User: The target is the copper chaperone PCu(A)C from an Acetobacteraceae bacterium.

Target sequence: MRWAAAGFLAASVAAVPAAAEGAIDVSRAWTPAVGQARVDAPIYMTVTNHGDAPDSLVRVRCPADLADATEKHATDRGEGGTAMREVKSLAVPAGGTVTLAPDGSHLMLLNVREPLREGQTFRCSLVFQKAGTIPVEVRVAPGGAKEAP

Starting binder sequence: MKRYYVWLDLKRKYVEYIKRLKKDEGIPFKIAQIKNEGDESSIALRIDDEKDLKRFLKLALKVPIKDLEVFSSEQ

Modelled complex:
């Protein structure tokens, strides 16, 4: 009789399900450079929900000495154009991708305290209602950039 | 030189207790933001010394804290 029981040890459970399912992935986080203090600076990124349940970004935590505040802004489109407003959360549908981009929803650093220079990086934490806290490295792109560096 | 960034989520009624830790306990931290949303609040602050961070956390956790995050960076 062969040792056909080896299939029980092949239950590589740790390798597959935990890595792919239910995870929020944040990538390509960036901000265009700003040459002076006391201006607002946007943060853009791509958020992918690989899970089968919806999630929401509920808080953004950037270094306390970077800006006076960080806000989440939604962009409303329709009737007479595009309008931006502060929101309490940004939804990420199950299996969906939300791109925070210059012409869409984004995060905003209010009143940055020092110039943001191309090539700098800083860390923020994104707090999701279901996925919890996800660290993100934000890269400072060239001034006027419209896409990630 | 190490910097420690602290975020606290707590009931609004405890915000003054946190603020007073600087004066009352002599802990040198800098509050960057307080955001109030009804009876809930969040505080973002910076501490520049590990011993001061430990003193701050010991005292801050004497009131109910809903969520707490700390991370450090070199400067």
């Amino acid at each position: 009789m062969r040792w056909a029981a080896a299939g029980f040890l092949a239950a590589s459970v740790a390798a597959v399900p935990a890595a792919a399912e239910g995870a929020i992935d944040v990538s390509r986080a960036w901000t265009p450079a700003v040459g002076q203090a006391r201006v607002d600076a946007p943060i853009y990124m791509t958020v992918t929900n690989h899970g089968d349940a919806p999630d929401s970004l509920v808080r953004v935590r950037c270094p306390a000495d970077l800006a006076d505040a960080t806000e989440k802004h939604a962009t409303d489109r329709g009737e007479g154009g595009t309008a931006m407003r502060e929101v309490k959360s940004l939804a990420v549908p199950a299996g969906g991708t939300v791109t925070l981009a210059p012409d869409g929803s984004h995060l905003m650093l209010l009143n940055v305290r020092e110039p943001l220079r191309e090539g700098q990086t800083f860390r923020c934490s994104l707090v999701f209602q279901k996925a919890g806290t996800i660290p993100v490295e934000v890269r400072v792109a060239p001034g006027g950039a419209k896409e990630a560096p | 030189m190490k910097r420690y960034y602290v975020w606290l989520d707590l009931k609004r009624k405890y915000v003054e207790y946190i603020k007073r830790l600087k004066k009352d306990e002599g802990i040198p931290f800098k509050i960057a933001q307080i955001k109030n949303e009804g009876d809930e609040s969040s505080i973002a602050l910076r501490i520049d010394d590990e011993k001061d961070l430990k003193r701050f956390l010991k005292l801050a956790l004497k009131v109910p804290i809903k969520d707490l995050e700390v991370f450090s960076s070199e400067q």

Advisor: All structures and effects here come from computational prediction, not measurement.

User: Is the binder mutation p.Arg3Gln likely to hurt the interaction?

Advisor: Yes, it is predicted to hurt badly. Binder Arg3, on the first strand, forms a salt bridge with target Asp65, which neutral glutamine cannot do. The mutant has no reliable placement on the target, though, so the cause is uncertain.

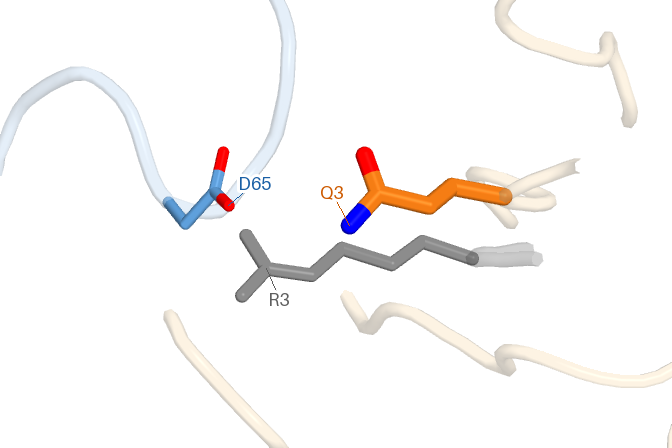
p.Arg3Gln beside target Asp65, with the old side chain gray, the new one orange and target residues blue. Here and below, any dashes link polar atoms that lie close in one sampled model; the text goes by what most predictions agree on, which may be fewer bonds.

User: Does p.Ala44Leu enhance binding?

Advisor: No, predicted binding drops sharply. Binder Ala44, on the third strand, only grazes target Ala64. No dependable complex emerges with leucine, possibly because there is too little room for it.

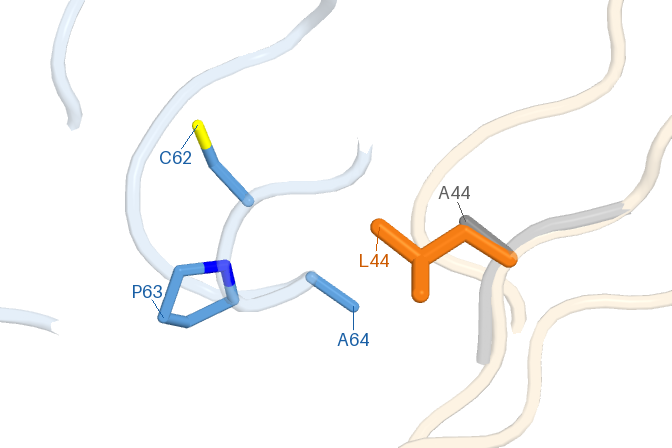
p.Ala44Leu overlaid on the parent's pose, near target Cys62, Pro63 and Ala64.

User: Is p.Glu69Tyr a favourable change?

Advisor: No, it is predicted to be very unfavourable. From the fourth strand, binder Glu69 forms salt bridges with target Arg61 and Arg123 and a hydrogen bond with Ser125. The mutant's position is uncertain, but a bulky, uncharged ring seems a poor fit for this positive patch.

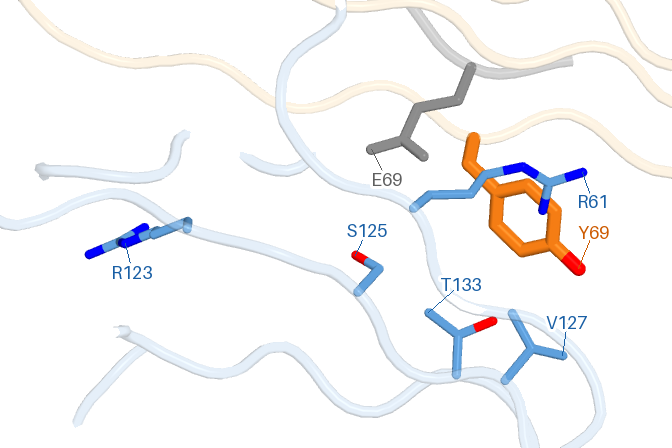
p.Glu69Tyr with target Arg61, Arg123 and Ser125.

User: How does p.Glu37Asn + p.Glu69Gln compare with the parent in affinity?

Advisor: It falls far short in the prediction, with no convincing docked arrangement. Binder Glu37, on the second strand, has no stable target contact, so suspicion falls on position 69, where glutamine keeps the size but loses the charge. The pair does not isolate that effect.

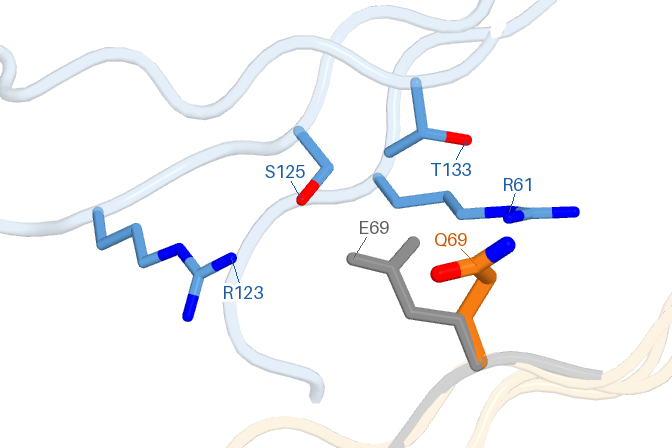
p.Glu69Gln overlaid on the parent's pose, near target Arg61, Arg123 and Ser125.

User: Does p.Lys11Pro + p.Ile34Val weaken the interaction?

Advisor: No, the modelled interaction tightens, and this mutant becomes the parent. Neither position, on the binder's first and second strands respectively, holds a lasting target contact before or after. The contacts do not explain the gain, and neither mutation can be credited alone.

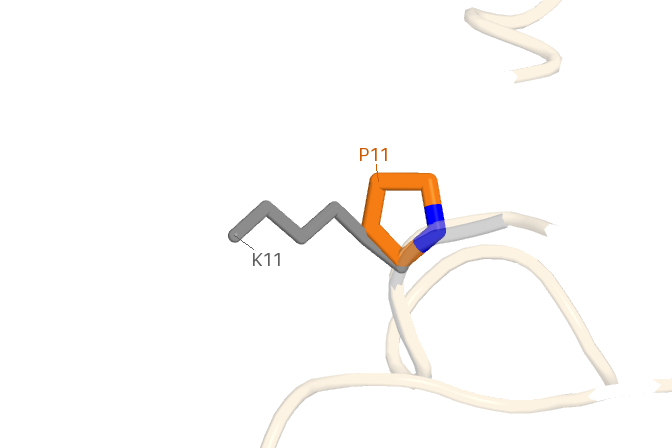
p.Lys11Pro, with the old binder overlaid on the new pose and no target residue close enough to draw.

User: Is p.Leu53Gln + p.Phe71Tyr likely to hurt binding?

Advisor: No, predicted binding stays about the same, so the parent is kept. Binder position 53, in the second helix, does not engage the target with either residue. On the fourth strand, Tyr71 rests against target Arg123 as phenylalanine does, suggesting that the ring is sufficient there.

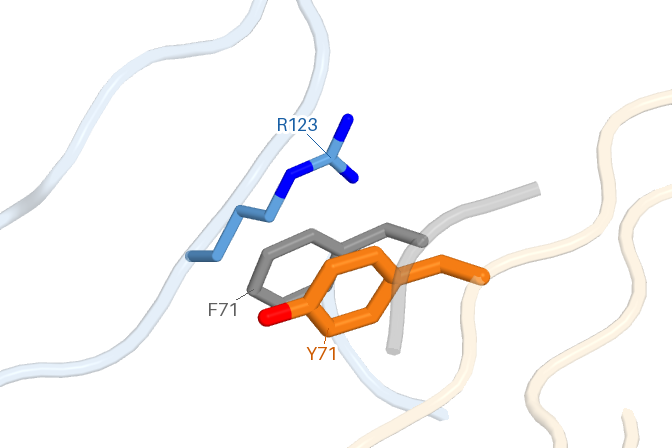
p.Phe71Tyr beside target Arg123.

User: Does p.Glu69Asp enhance binding?

Advisor: No, it reduces predicted binding. Binder Asp69 still lies against target Arg61 and hydrogen-bonds to Ser125, but the salt bridges to Arg61 and Arg123 disappear. A new contact between binder Phe71 and target Pro63 does not compensate. Aspartate has the same charge on a shorter side chain, so reach apparently matters too.

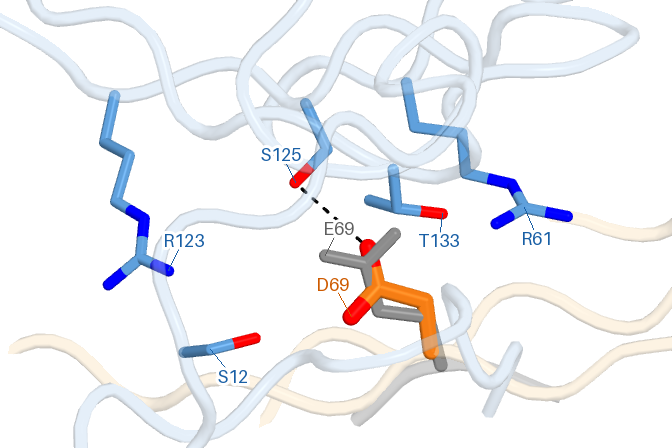
p.Glu69Asp with target Arg61, Arg123 and Ser125.

User: Is p.Ala32Tyr favourable?

Advisor: Yes, it is predicted to be highly favourable, and this mutant is the new parent. Binder Ala32, on the second strand, touches only target Ala64. Tyrosine extends that packing to Asp65 and Arg113 and adds a backbone hydrogen bond with Arg113.

Binder Gln33 also gains hydrogen bonds to the target backbone at Ala64 and Ala67, and binder Ala44 settles against Ala64, although binder Arg46 loses its packing on Asp65. The ring probably fills unused space and helps seat its neighbours.

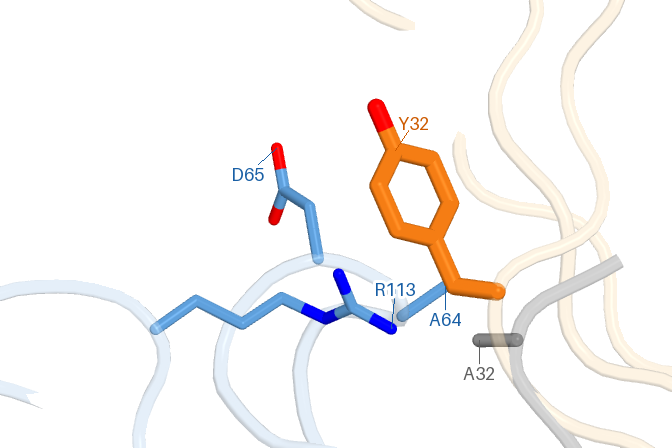
p.Ala32Tyr with target Ala64, Asp65 and Arg113.

User: How does p.Asp9Lys + p.Tyr32Phe compare with the parent?

Advisor: Its predicted affinity is far lower. Binder Asp9, on the first strand, forms salt bridges with target Arg59 and Arg61, whereas lysine makes no stable contact and may be repelled. Binder Phe32 keeps target Ala64 and Asp65 but loses Arg113.

The binder also shifts, trading the hydrogen bonds from its Trp7 and Gln33 to target Cys62 and Ala64 for new contacts from its fourth strand. Either mutation could contribute to the loss.

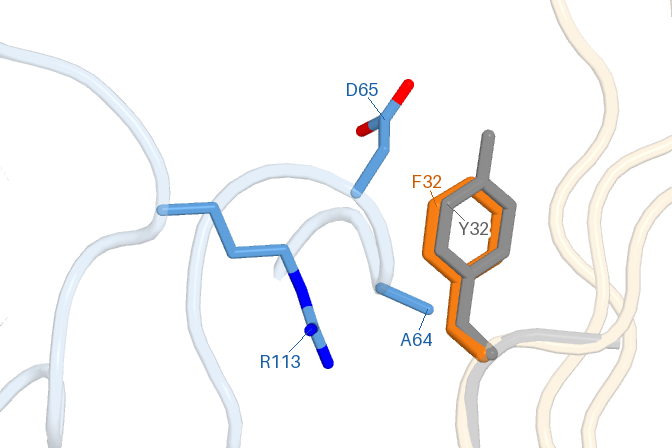
p.Tyr32Phe near target Ala64, Asp65 and Arg113, with the old binder overlaid on the new pose.

User: Does p.Ala44Gly weaken the interaction?

Advisor: No, the computed interaction tightens, and the mutation is carried forward. Glycine only brushes target Ala64, where alanine packs against it. Binder Trp7 moves its packing from target Cys62 to Ala64, binder Phe71 picks up Cys62, and binder Gln33 gains a hydrogen bond to the backbone of target Thr70. Removing the methyl group seems to let the surrounding residues fit better.

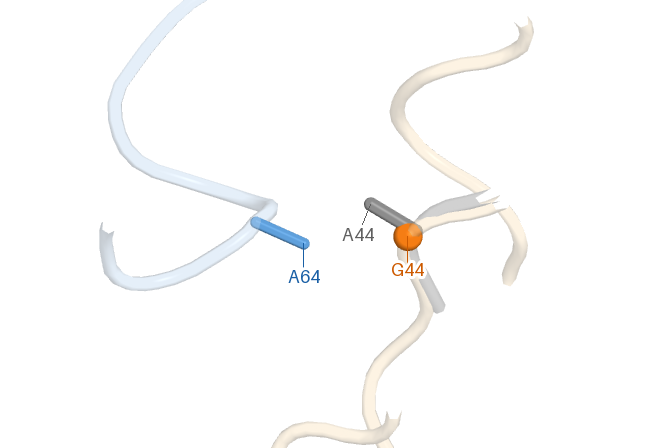
p.Ala44Gly beside target Ala64.

User: Is p.Tyr14Phe likely to hurt binding?

Advisor: No, predicted binding hardly changes, and the parent stays. Neither ring at this position in the binder's first helix engages the target, so the hydroxyl has no interface contact to lose.

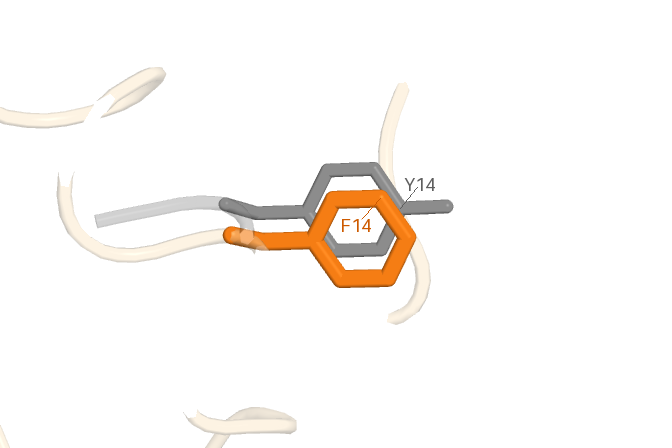
p.Tyr14Phe, with no target residue close enough to draw.

User: Does p.Arg3Ile enhance binding?

Advisor: No, predicted binding is essentially unaltered, and Arg3 is retained. Isoleucine gives up the salt bridge to target Asp65 and makes no lasting contact in return, so that bridge looks dispensable in this parent. The contacts do not explain why glutamine fares so much worse in the starting design, though the improved parent may be more tolerant.

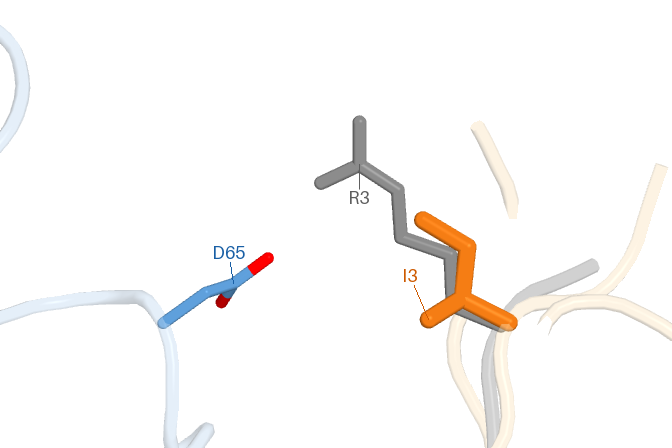
p.Arg3Ile beside target Asp65.

User: Is p.Asp9Gln a favourable change?

Advisor: No, it is predicted to be strongly unfavourable, and the complex can no longer be modelled with confidence. Glutamine cannot replace binder Asp9's salt bridges to target Arg59 and Arg61. Together with the lysine mutant, this suggests that the position needs a negative charge.

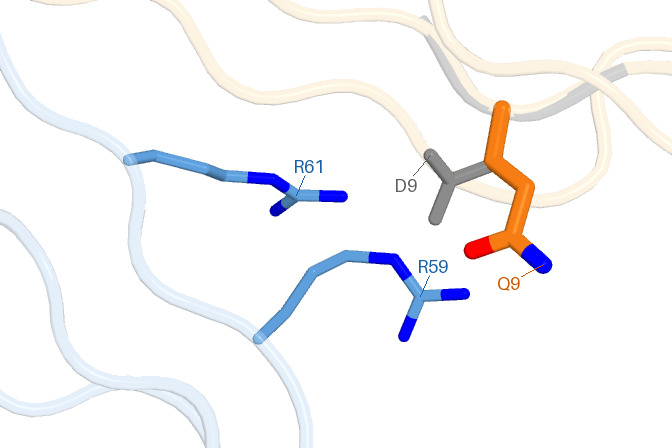
p.Asp9Gln overlaid on the parent's pose, near target Arg59 and Arg61.

User: How does p.Arg46His + p.Phe71Asn compare with the parent?

Advisor: It falls far below in predicted affinity and finds no reliable binding position. Binder Arg46, on the third strand, forms a salt bridge with target Asp65, while binder Phe71 covers target Cys62, Pro63 and Arg123. Histidine is shorter and mostly neutral, and asparagine lacks the broad nonpolar face, so either could be responsible.

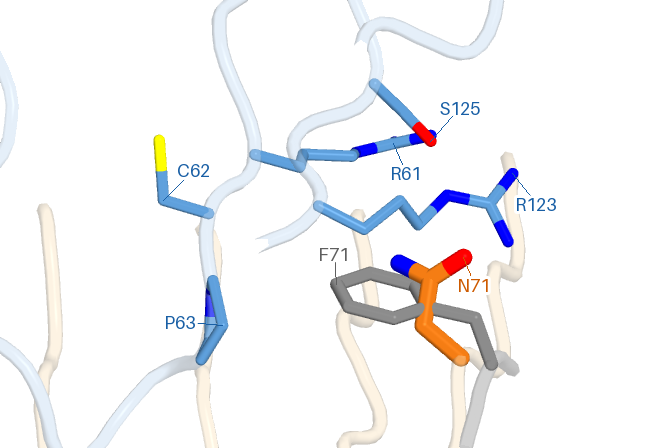
p.Phe71Asn overlaid on the parent's pose, near target Cys62, Pro63 and Arg123.

User: Does p.Glu37Val weaken the interaction?

Advisor: No, the modelled interaction is essentially unaffected, and the parent is unchanged. Binder position 37 only skims target Lys88 with either residue, so its charge appears to add little.

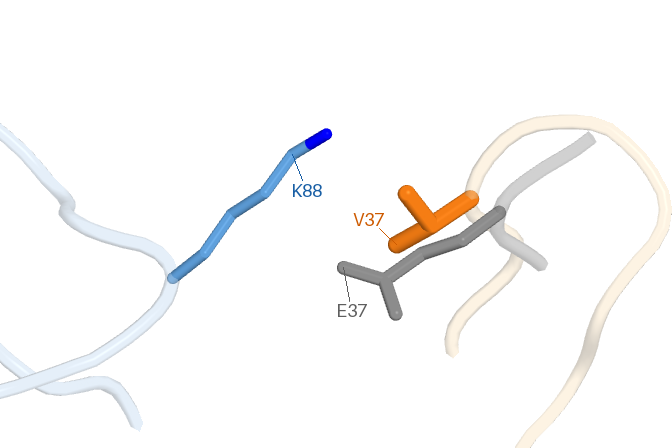
p.Glu37Val near target Lys88.

User: Is p.Leu45Phe + p.Glu69Tyr likely to hurt binding?

Advisor: Yes, the predicted loss is large. Binder position 45, on the third strand, has only marginal contact with target Ala64 either way. Binder Tyr69 lies against target Arg61 and Val127 but lacks glutamate's salt bridges and its hydrogen bond to Ser125.

The binder shifts and gains some hydrogen bonds, but its Asp67 loses a salt bridge to target Arg61 and its Phe71 leaves target Arg123. Tyr69 is the likelier cause, since it is also damaging alone in the starting design.

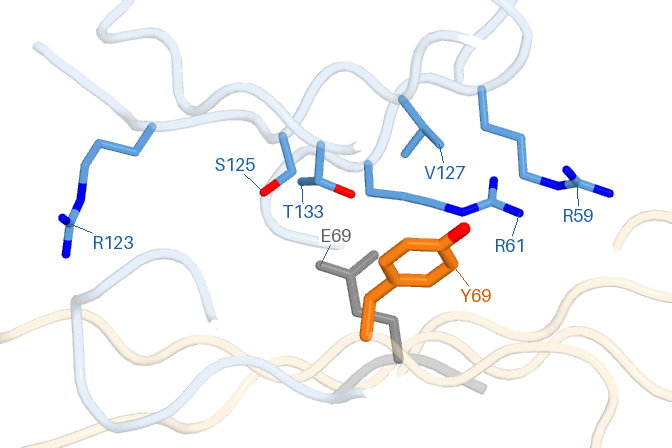
p.Glu69Tyr with target Arg61, Arg123, Ser125 and Val127.

User: Does p.Glu37Gln enhance binding?

Advisor: No, predicted binding is about the same, so the parent stands. Glutamine, like glutamate, has only slight contact with target Lys88. This tolerance at binder position 37 further points to Gln69 as the problem in the earlier pair with Asn37.

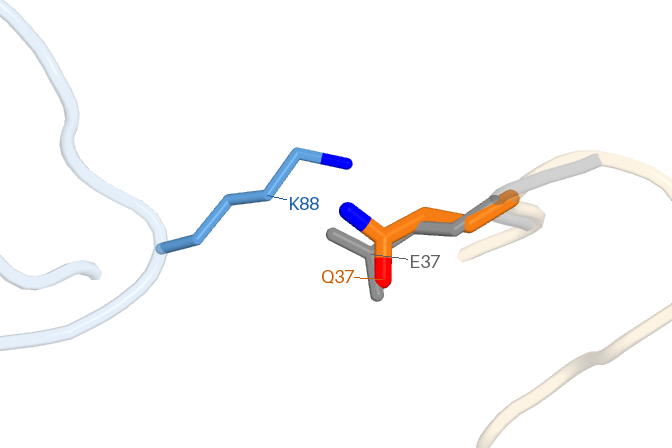
p.Glu37Gln near target Lys88.

User: Is p.Gly44Met favourable?

Advisor: No, it is predicted to be very unfavourable. Methionine still only grazes target Ala64, but the binder moves. Its Trp7 loses the hydrogen bond to the backbone of target Cys62 and slides from Ala64 back onto Cys62, and its Gln33 loses the hydrogen bond to Ala64. As with leucine, bulk here probably prevents a close fit.

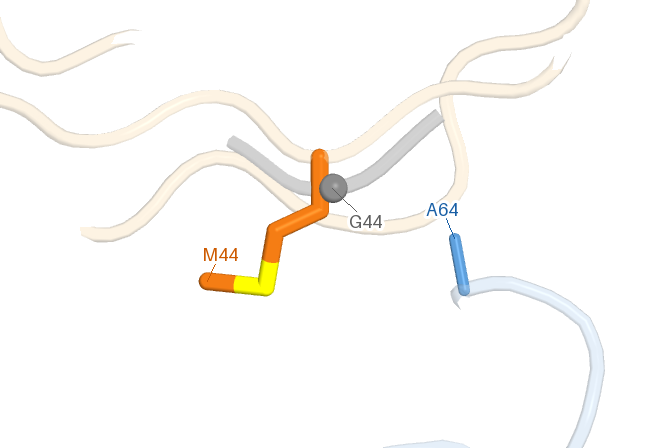
p.Gly44Met beside target Ala64.

User: How does p.Gln33Met compare with the parent?

Advisor: It falls short in predicted affinity and is not kept. Binder Gln33, on the second strand, hydrogen-bonds to the target backbone at Ala64, Ala67 and Thr70. Methionine still lies against target Asp68 and Ala69 but loses those bonds and the packing on Ala67. The amide therefore seems to supply what a nonpolar chain of similar length cannot.

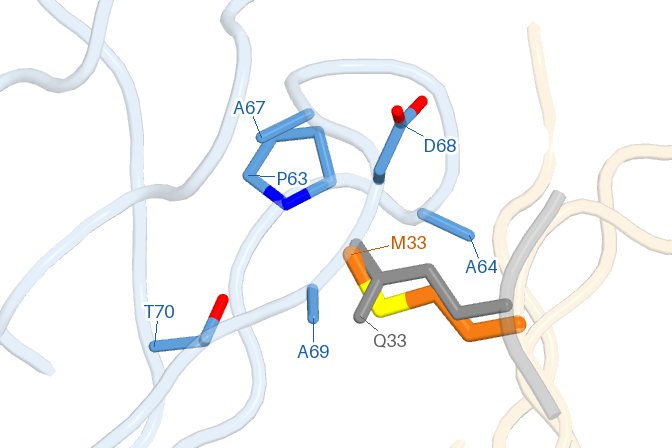
p.Gln33Met with target Ala64, Ala67, Asp68, Ala69 and Thr70.

User: Which design is best overall, and what does this target want from a binder?

Advisor: The best carries p.Lys11Pro + p.Ala32Tyr + p.Ile34Val + p.Ala44Gly. It is predicted to bind far better than the starting design, with a confidently modelled interface.

Final binder sequence: MKRYYVWLDLPRKYVEYIKRLKKDEGIPFKIYQVKNEGDESSIGLRIDDEKDLKRFLKLALKVPIKDLEVFSSEQ

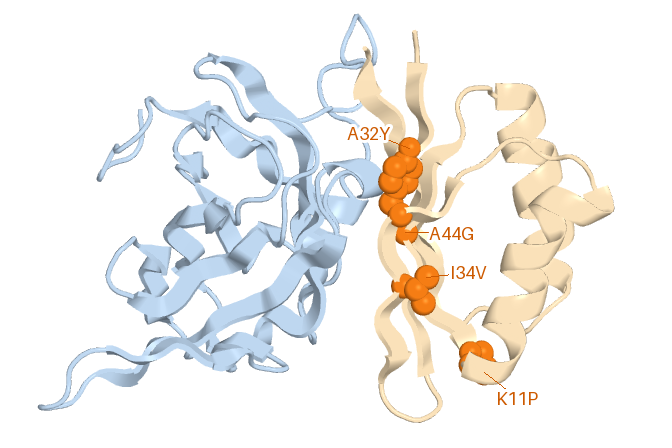
The final complex, with the target pale blue, the binder pale orange and side chains that differ from the start as orange spheres.

The predictions favour acidic residues facing the target's Arg59, Arg61 and Arg123. That means aspartate at binder position 9 and the longer glutamate at 69, supported by Asp67.

Around target Cys62 to Asp65, they favour aromatic packing from binder Tyr5, Trp7, Tyr32 and Phe71, with tyrosine apparently tolerated at 71. They also favour glutamine at 33 to hydrogen-bond to the target backbone, and glycine at 44 to leave room near target Ala64.

Binder Arg46 and Lys35 pair with target Asp65 and Glu86 respectively, though neither is changed on its own. Binder positions 14 and 37 tolerate substitution, and position 3 accepts isoleucine in the improved design.

The changes to avoid, according to the predictions, are removing the negative charge at 9 or 69, shortening Glu69, replacing the amide at 33 with a nonpolar chain, and adding bulk at 44.